The target is a DUF2283 domain-containing protein from Streptomyces.

Target sequence: MATWFRTYYEDEDLWLYFEADDEGWAVRQVEVRGRDSRPVTAASLEEVLHLRDHADLAAMGRYERQYGVLAEGPMDGWQDQPQAAEISAEEFERLWAEARQALGNSA

Starting binder: NNDEEIGELVYLLAYKVERVAKIVDAYERGVELSEEEKEEIESLLERYYKRAKKFAKLFRGFGEEKYAEAYEMLMRIIEEIAEKFKRLQ

This is the structural model for those sequences.
């Protein structure tokens, strides 16, 4: 079963939103700048693996400029962060859709 | 070895960094790169470095020291590739 949560990366004023699998690894990631709620990343593991297997360097670079780079690693410790919170699947889907629309239009 | 351990922990980013390293090594050996390819390499190195730095701090905050250390090692590797690429220009 997936878990949806957020945490805050203060160095860049980014809210980090993750959809994590049952091993705690990100399958989707959204980053949003805190001051103006601007989406910064919206990357998925499925798309990244597809590009790894089928795309050249330029296509991978375009994806990453547009949608960012996905975090890799178990995130089980997320609850210990002071600004971390679980969110609903529905909230994550809204964030994802908004970020993908905004980032896809700015290509 | 550190390269093998990095690939086991942060495989996708390590794989991407390795691909760039091989292209820079080929360039050093005389394989030609277009100006578009050179710009892309610089852009990828910058993006991978920023992400490794963020993820290192993120995973340290999660208490995942091995993953944080893997991202920190990738930062150093990316710096070395970028420095080599700069010298070849």
């Amino acid at each position: 079963m997936a878990t949806w949560f957020r945490t805050y990366y203060e160095d860049e004023d980014l809210w980090l939103y993750f959809e994590a699998d049952d091993e705690g690894w990100a399958v989707r990631q959204v980053e949003v700048r805190g001051r103006d709620s601007r989406p910064v990343t919206a990357a998925s593991l499925e798309e990244v693996l597809h590009l790894r297997d089928h795309a050249d360097l330029a296509a991978m670079g375009r994806y990453e400029r547009q949608y960012g780079v996905l975090a890799e690693g178990p995130m089980d410790g997320w609850q210990d962060q002071p600004q971390a919170a679980e969110i609903s699947a529905e909230e994550f889907e809204r964030l994802w859709a908004e970020a993908r629309q905004a980032l896809g239009n700015s290509a | 070895n550190n390269d093998e351990e990095i690939g086991e922990l942060v495989y996708l980013l390590a794989y991407k960094v390795e691909r760039v390293a091989k292209i820079v090594d080929a360039y050093e050996r005389g394989v030609e790169l277009s100006e578009e390819e050179k710009e892309e390499i610089e852009s990828l190195l910058e993006r991978y470095y920023k992400r490794a730095k963020k993820f290192a701090k993120l995973f340290r905050g999660f208490g995942e020291e091995k993953y944080a250390e893997a991202y920190e090692m990738l930062m150093r590797i990316i710096e070395e590739i970028a420095e080599k690429f700069k010298r070849l220009q």

Every structure and every effect on binding described here is a computer prediction, not a measurement.

## Step 1: K54→M

Q: What does K54→M, in the binder's third helix, do to the starting design?

A: It scores far above the start and becomes the running best. Methionine gives up lysine's salt bridge to target E31, stays against Y9 and adds L16. This hydrophobic patch of target strands probably suits an uncharged side chain.

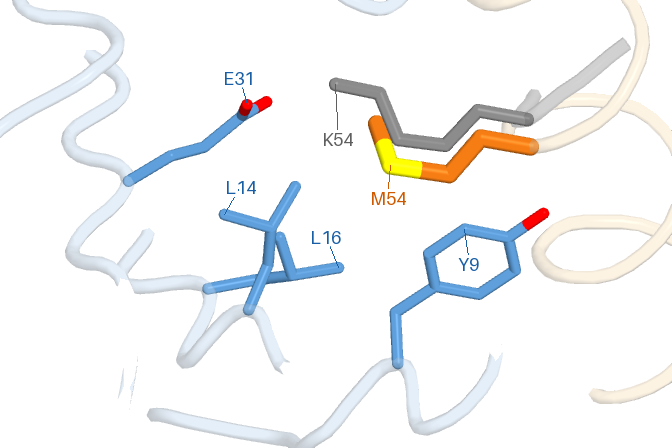
K54→M, with the old side chain gray, the new one orange, and target Y9, L14, L16 and E31 blue. These views use one predicted model apiece and draw its polar contacts as dashes; some don't hold up in repeat predictions, and the text doesn't count them.

## Step 2: F59→K

Q: How does F59→K fare, further along that helix?

A: It scores far below the running best. Phenylalanine lies along the target loop from A71 to M75. Lysine hydrogen-bonds to that loop's backbone but packs only against G73, and the new bonds apparently cannot repay the cost of placing a charge here.

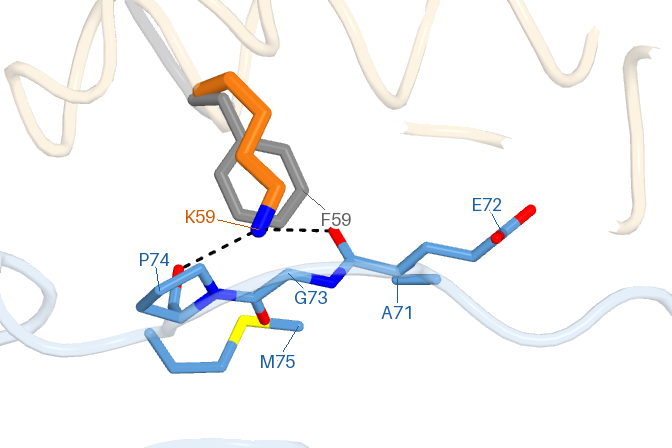
F59→K beside target A71 through M75.

## Step 3: L13→F

Q: What comes of L13→F in the binder's second helix?

A: The design scores level with the running best, so leucine stays. The ring reaches target V69 to no evident benefit, while the backbone hydrogen bond to target E72 persists.

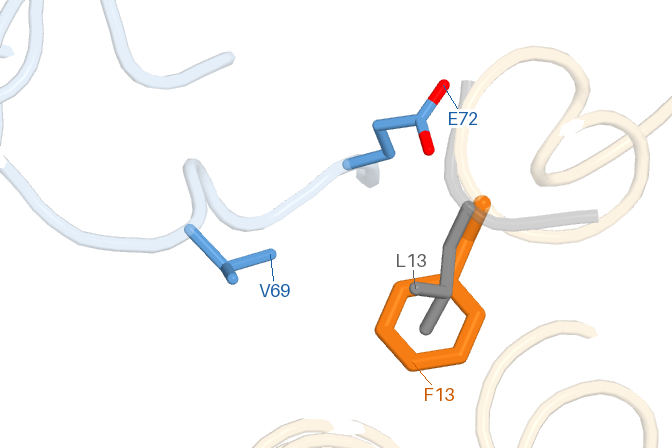
L13→F with target V69 and E72.

## Step 4: R19→V

Q: And R19→V, which removes a charge from the second helix?

A: This swap scores about the same and is set aside. Both side chains rest against target L57, a nonpolar contact that should need no charge.

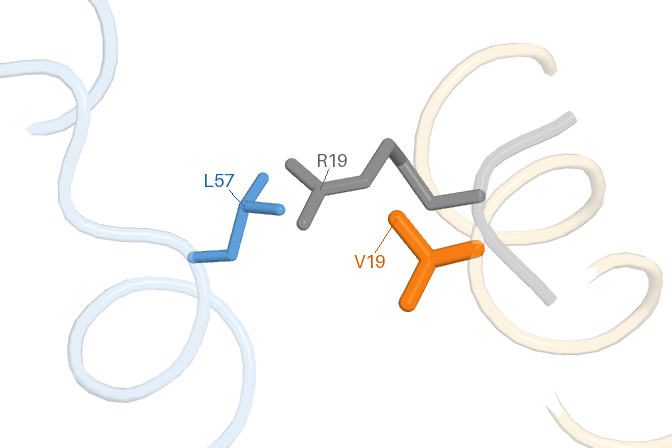
R19→V next to target L57.

## Step 5: L58→I

Q: What happens when L58→I moves a side chain's branch point in the third helix?

A: It ties with the running best, and L58 remains. Isoleucine keeps target L16 and trades F18 for Y9, seemingly an even exchange of hydrophobic contacts.

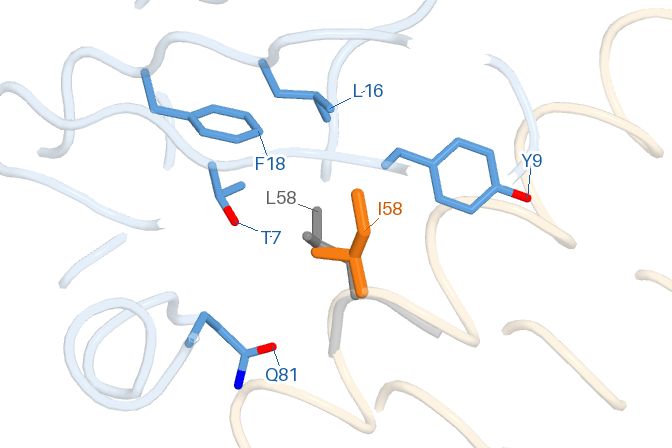
L58→I among target T7, Y9, L16, F18 and Q81.

## Step 6: R19→D

Q: How does a charge reversal, R19→D, compare?

A: It scores on a par with the running best and is not kept. Aspartate also touches target L57. With positive, neutral and negative residues faring alike, charge seems unimportant here.

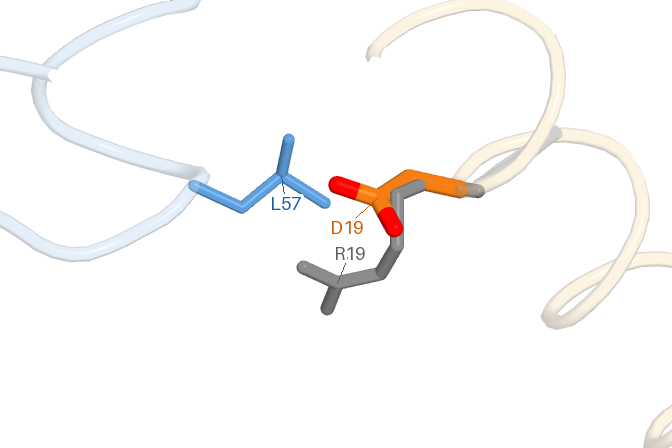
R19→D next to target L57.

## Step 7: R51→M

Q: What is the effect of R51→M in the third helix?

A: The variant scores below the running best. Methionine preserves the contact with target V69 but cannot form arginine's salt bridge to E31. Leaving that acidic residue with no replacement contact may explain the drop.

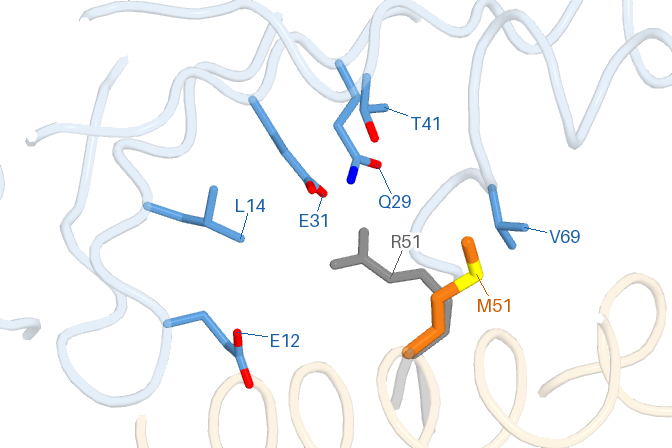
R51→M amid target residues including E31, T41 and V69.

## Step 8: F59→I

Q: Where does F59→I place the design?

A: It scores above the running best and is carried forward with M54. Of the target loop that phenylalanine covers, isoleucine touches only G73. Elsewhere, binder Y11, Y15 and L44 gain contacts with target W25, R52 and L57 respectively, so a smaller side chain that is still nonpolar may let the whole binder settle better.

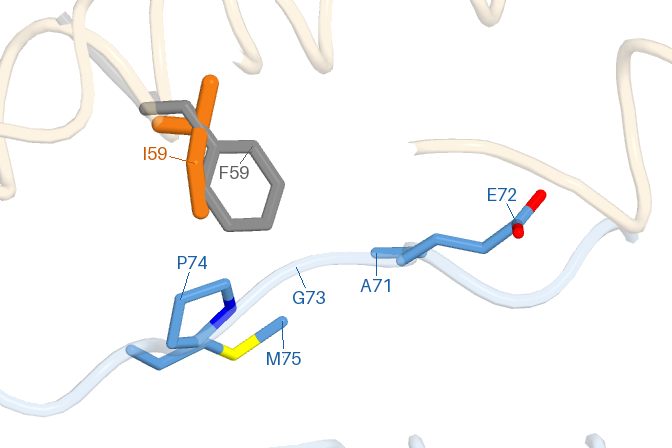
F59→I beside target A71 through M75.

## Step 9: L12→W

Q: What does L12→W do in the second helix?

A: The result scores far below the running best. Tryptophan keeps target V48 and R52 and the backbone bond to E72, but packs against M60 in place of E72. The contacts that binder Y11, Y15 and L44 gain in step 8 disappear, suggesting that the bulky ring disturbs the wider fit.

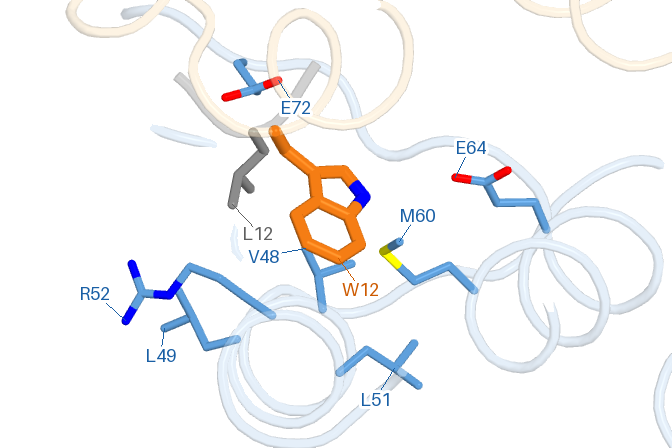
L12→W with target residues including V48, R52, M60 and E72.

## Step 10: F55→K

Q: How about F55→K in the third helix?

A: Lysine scores far below phenylalanine, which stays. The ring's packing against target V69, L70 and A71 gives way to a hydrogen bond with the E72 backbone, and the binder shifts on the target. F55 probably serves as a hydrophobic anchor.

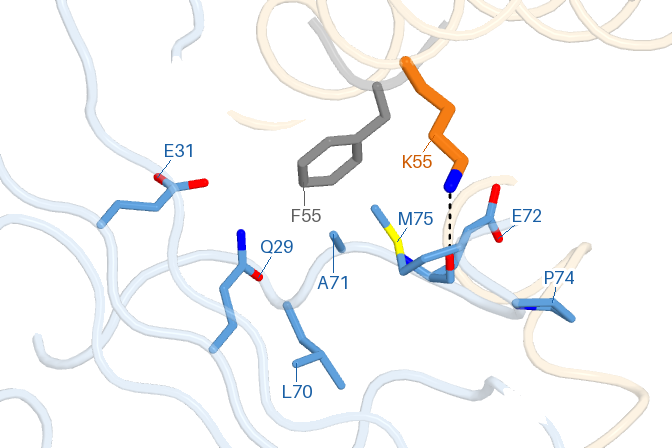
F55→K near target residues including L70, A71 and E72.

## Step 11: E40→Q

Q: What follows from E40→Q, early in the third helix?

A: It scores even with the running best, so E40 is retained. The salt bridge to target R65 goes, and glutamine leans against target A58 instead. That bridge appears dispensable.

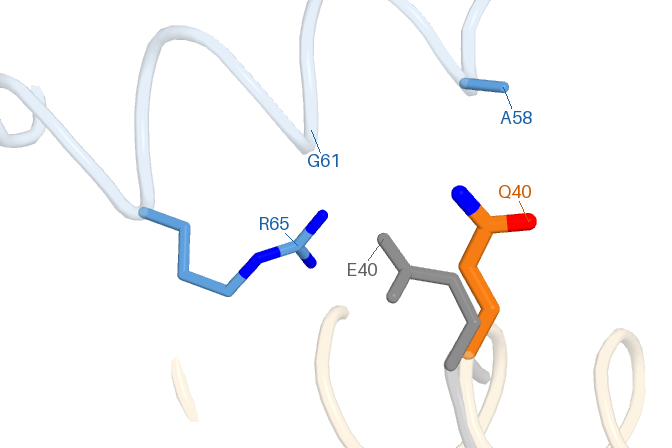
E40→Q with target A58, G61 and R65.

## Step 12: E40→K

Q: And E40→K at the same position?

A: This one scores far below the running best. Lysine loses the bridge to target R65 and finds no stable partner. Since neutral glutamine is tolerated, repulsion from R65 is a likelier cause than the missing bridge alone.

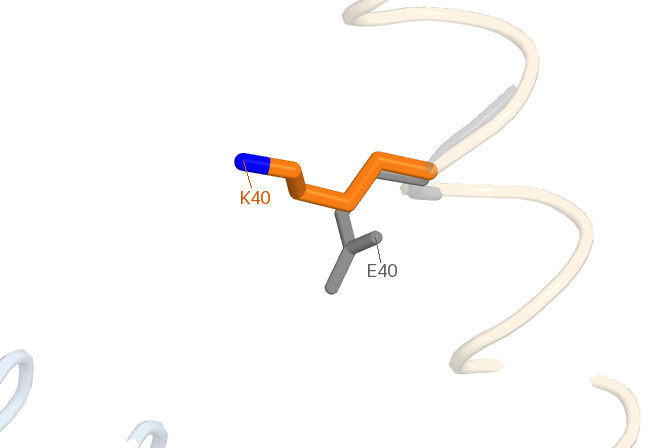
E40→K, with the old binder overlaid on the new pose and no target residue near enough to draw.

## Step 13: M54→K

Q: What happens when M54→K restores the starting residue?

A: The design scores below the running best, and methionine stays. Lysine forms salt bridges with target E12 and E31 and still meets Y9, but loses L14 and L16. As in step 1, hydrophobic packing seems worth more here than charge pairing.

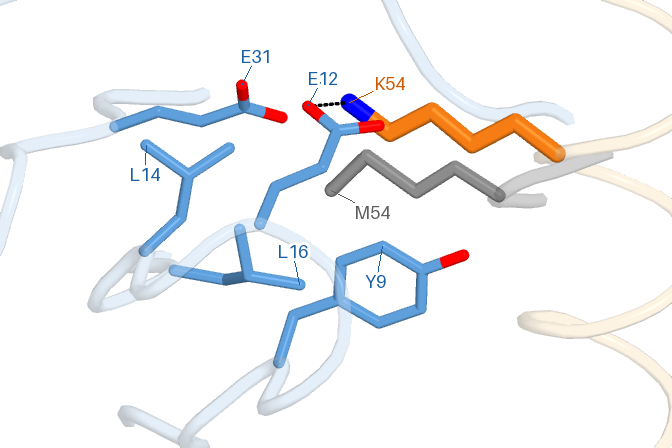
M54→K among target Y9, E12, L14, L16 and E31.

## Step 14: L44→A

Q: How does L44→A, in the third helix, turn out?

A: Alanine scores above leucine and joins M54 and I59 in the running best. It only grazes target L57, which leucine packs against, while binder R19 gains hydrogen bonds to the backbone of target A55 and D56. Removing bulk may let that target loop sit closer to the second helix.

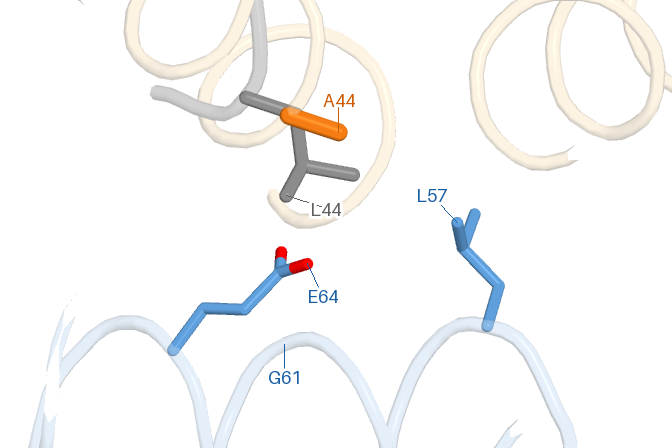
L44→A with target L57, G61 and E64.

## Step 15: L13→Y

Q: What does L13→Y change?

A: It scores about level and is not adopted. Like phenylalanine, tyrosine adds contact with target V69 and keeps the bond to E72. That bond comes from the binder's backbone, which may be why these side chains are interchangeable.

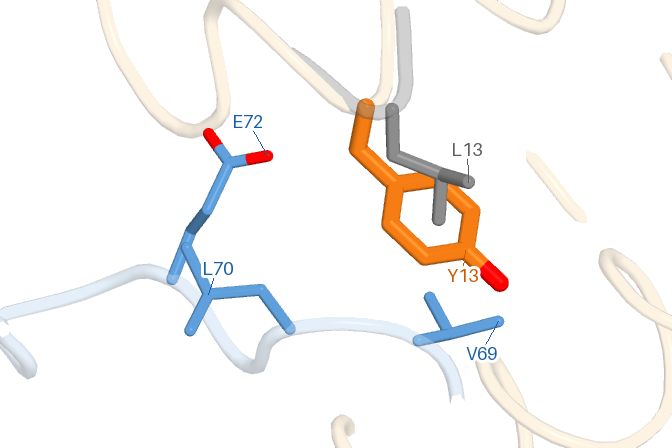
L13→Y with target V69, L70 and E72.

## Step 16: L12→I

Q: How does L12→I compare with the running best?

A: The two score alike, and leucine remains. Isoleucine preserves the contacts with target V48 and E72 and adds L49. Being the size of leucine, it presumably fits where tryptophan crowds.

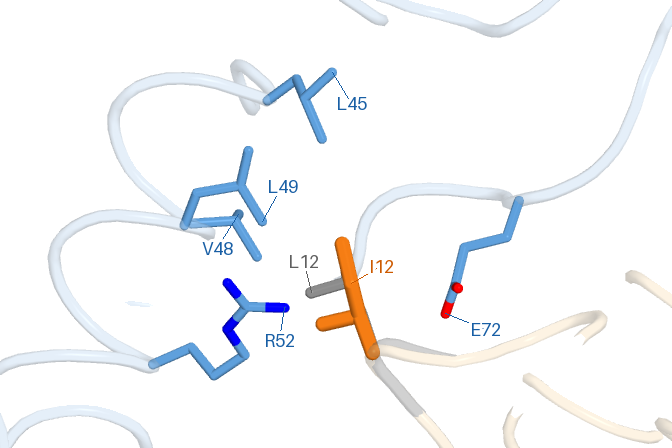
L12→I among target L45, V48, L49, R52 and E72.

## Step 17: R51→W

Q: What is the outcome of R51→W?

A: It scores much the same as the running best, which keeps arginine. Tryptophan loses the salt bridge to target E31 and a hydrogen bond to the V69 backbone, but packs against E31, T41 and V69. Its broad ring may compensate in a way methionine cannot.

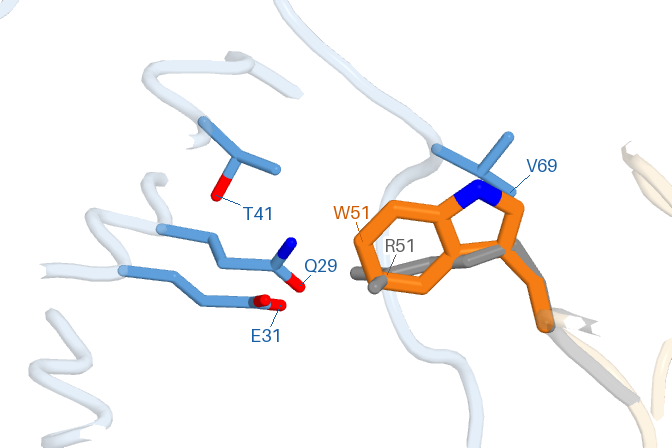
R51→W with target Q29, E31, T41 and V69.

## The overall best

Q: Which design comes out on top?

A: The design from step 14, carrying K54→M, F59→I and L44→A. It scores far above the start, and its interface is predicted with confidence.

Final binder: NNDEEIGELVYLLAYKVERVAKIVDAYERGVELSEEEKEEIESALERYYKRAKMFAKLIRGFGEEKYAEAYEMLMRIIEEIAEKFKRLQ

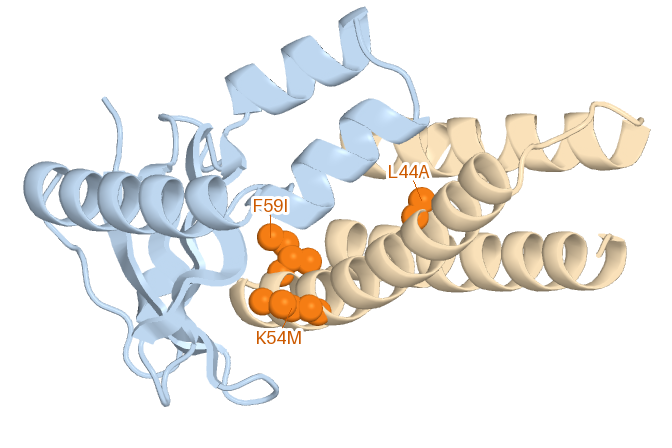
The final complex, with the target pale blue, the binder pale orange, and side chains that differ from the start as orange spheres.

## What the target wants

Q: What do the predictions favor in a binder?

A: They favor a nonpolar face on the binder's third helix: methionine at 54 against target Y9, L14 and L16, phenylalanine at 55 against target V69 to A71, and leucine or isoleucine at 58. At 59, beside target G73, isoleucine is preferred to phenylalanine, and at 44, near target L57, alanine is preferred to leucine.

Binder position 51 does best when it engages target E31, through either arginine's charge or tryptophan's ring. Position 40, near target R65, accepts glutamate or glutamine. On the second helix, positions 12 and 13 hold target E72 through backbone hydrogen bonds. Position 12 suits a medium-sized aliphatic residue, while 13 and 19 tolerate every swap tried.

The predictions argue against lysine at binder positions 40, 54, 55 and 59, tryptophan at 12 and methionine at 51. On the nonpolar face, new hydrogen bonds or salt bridges from lysine do not appear to make up for lost hydrophobic packing.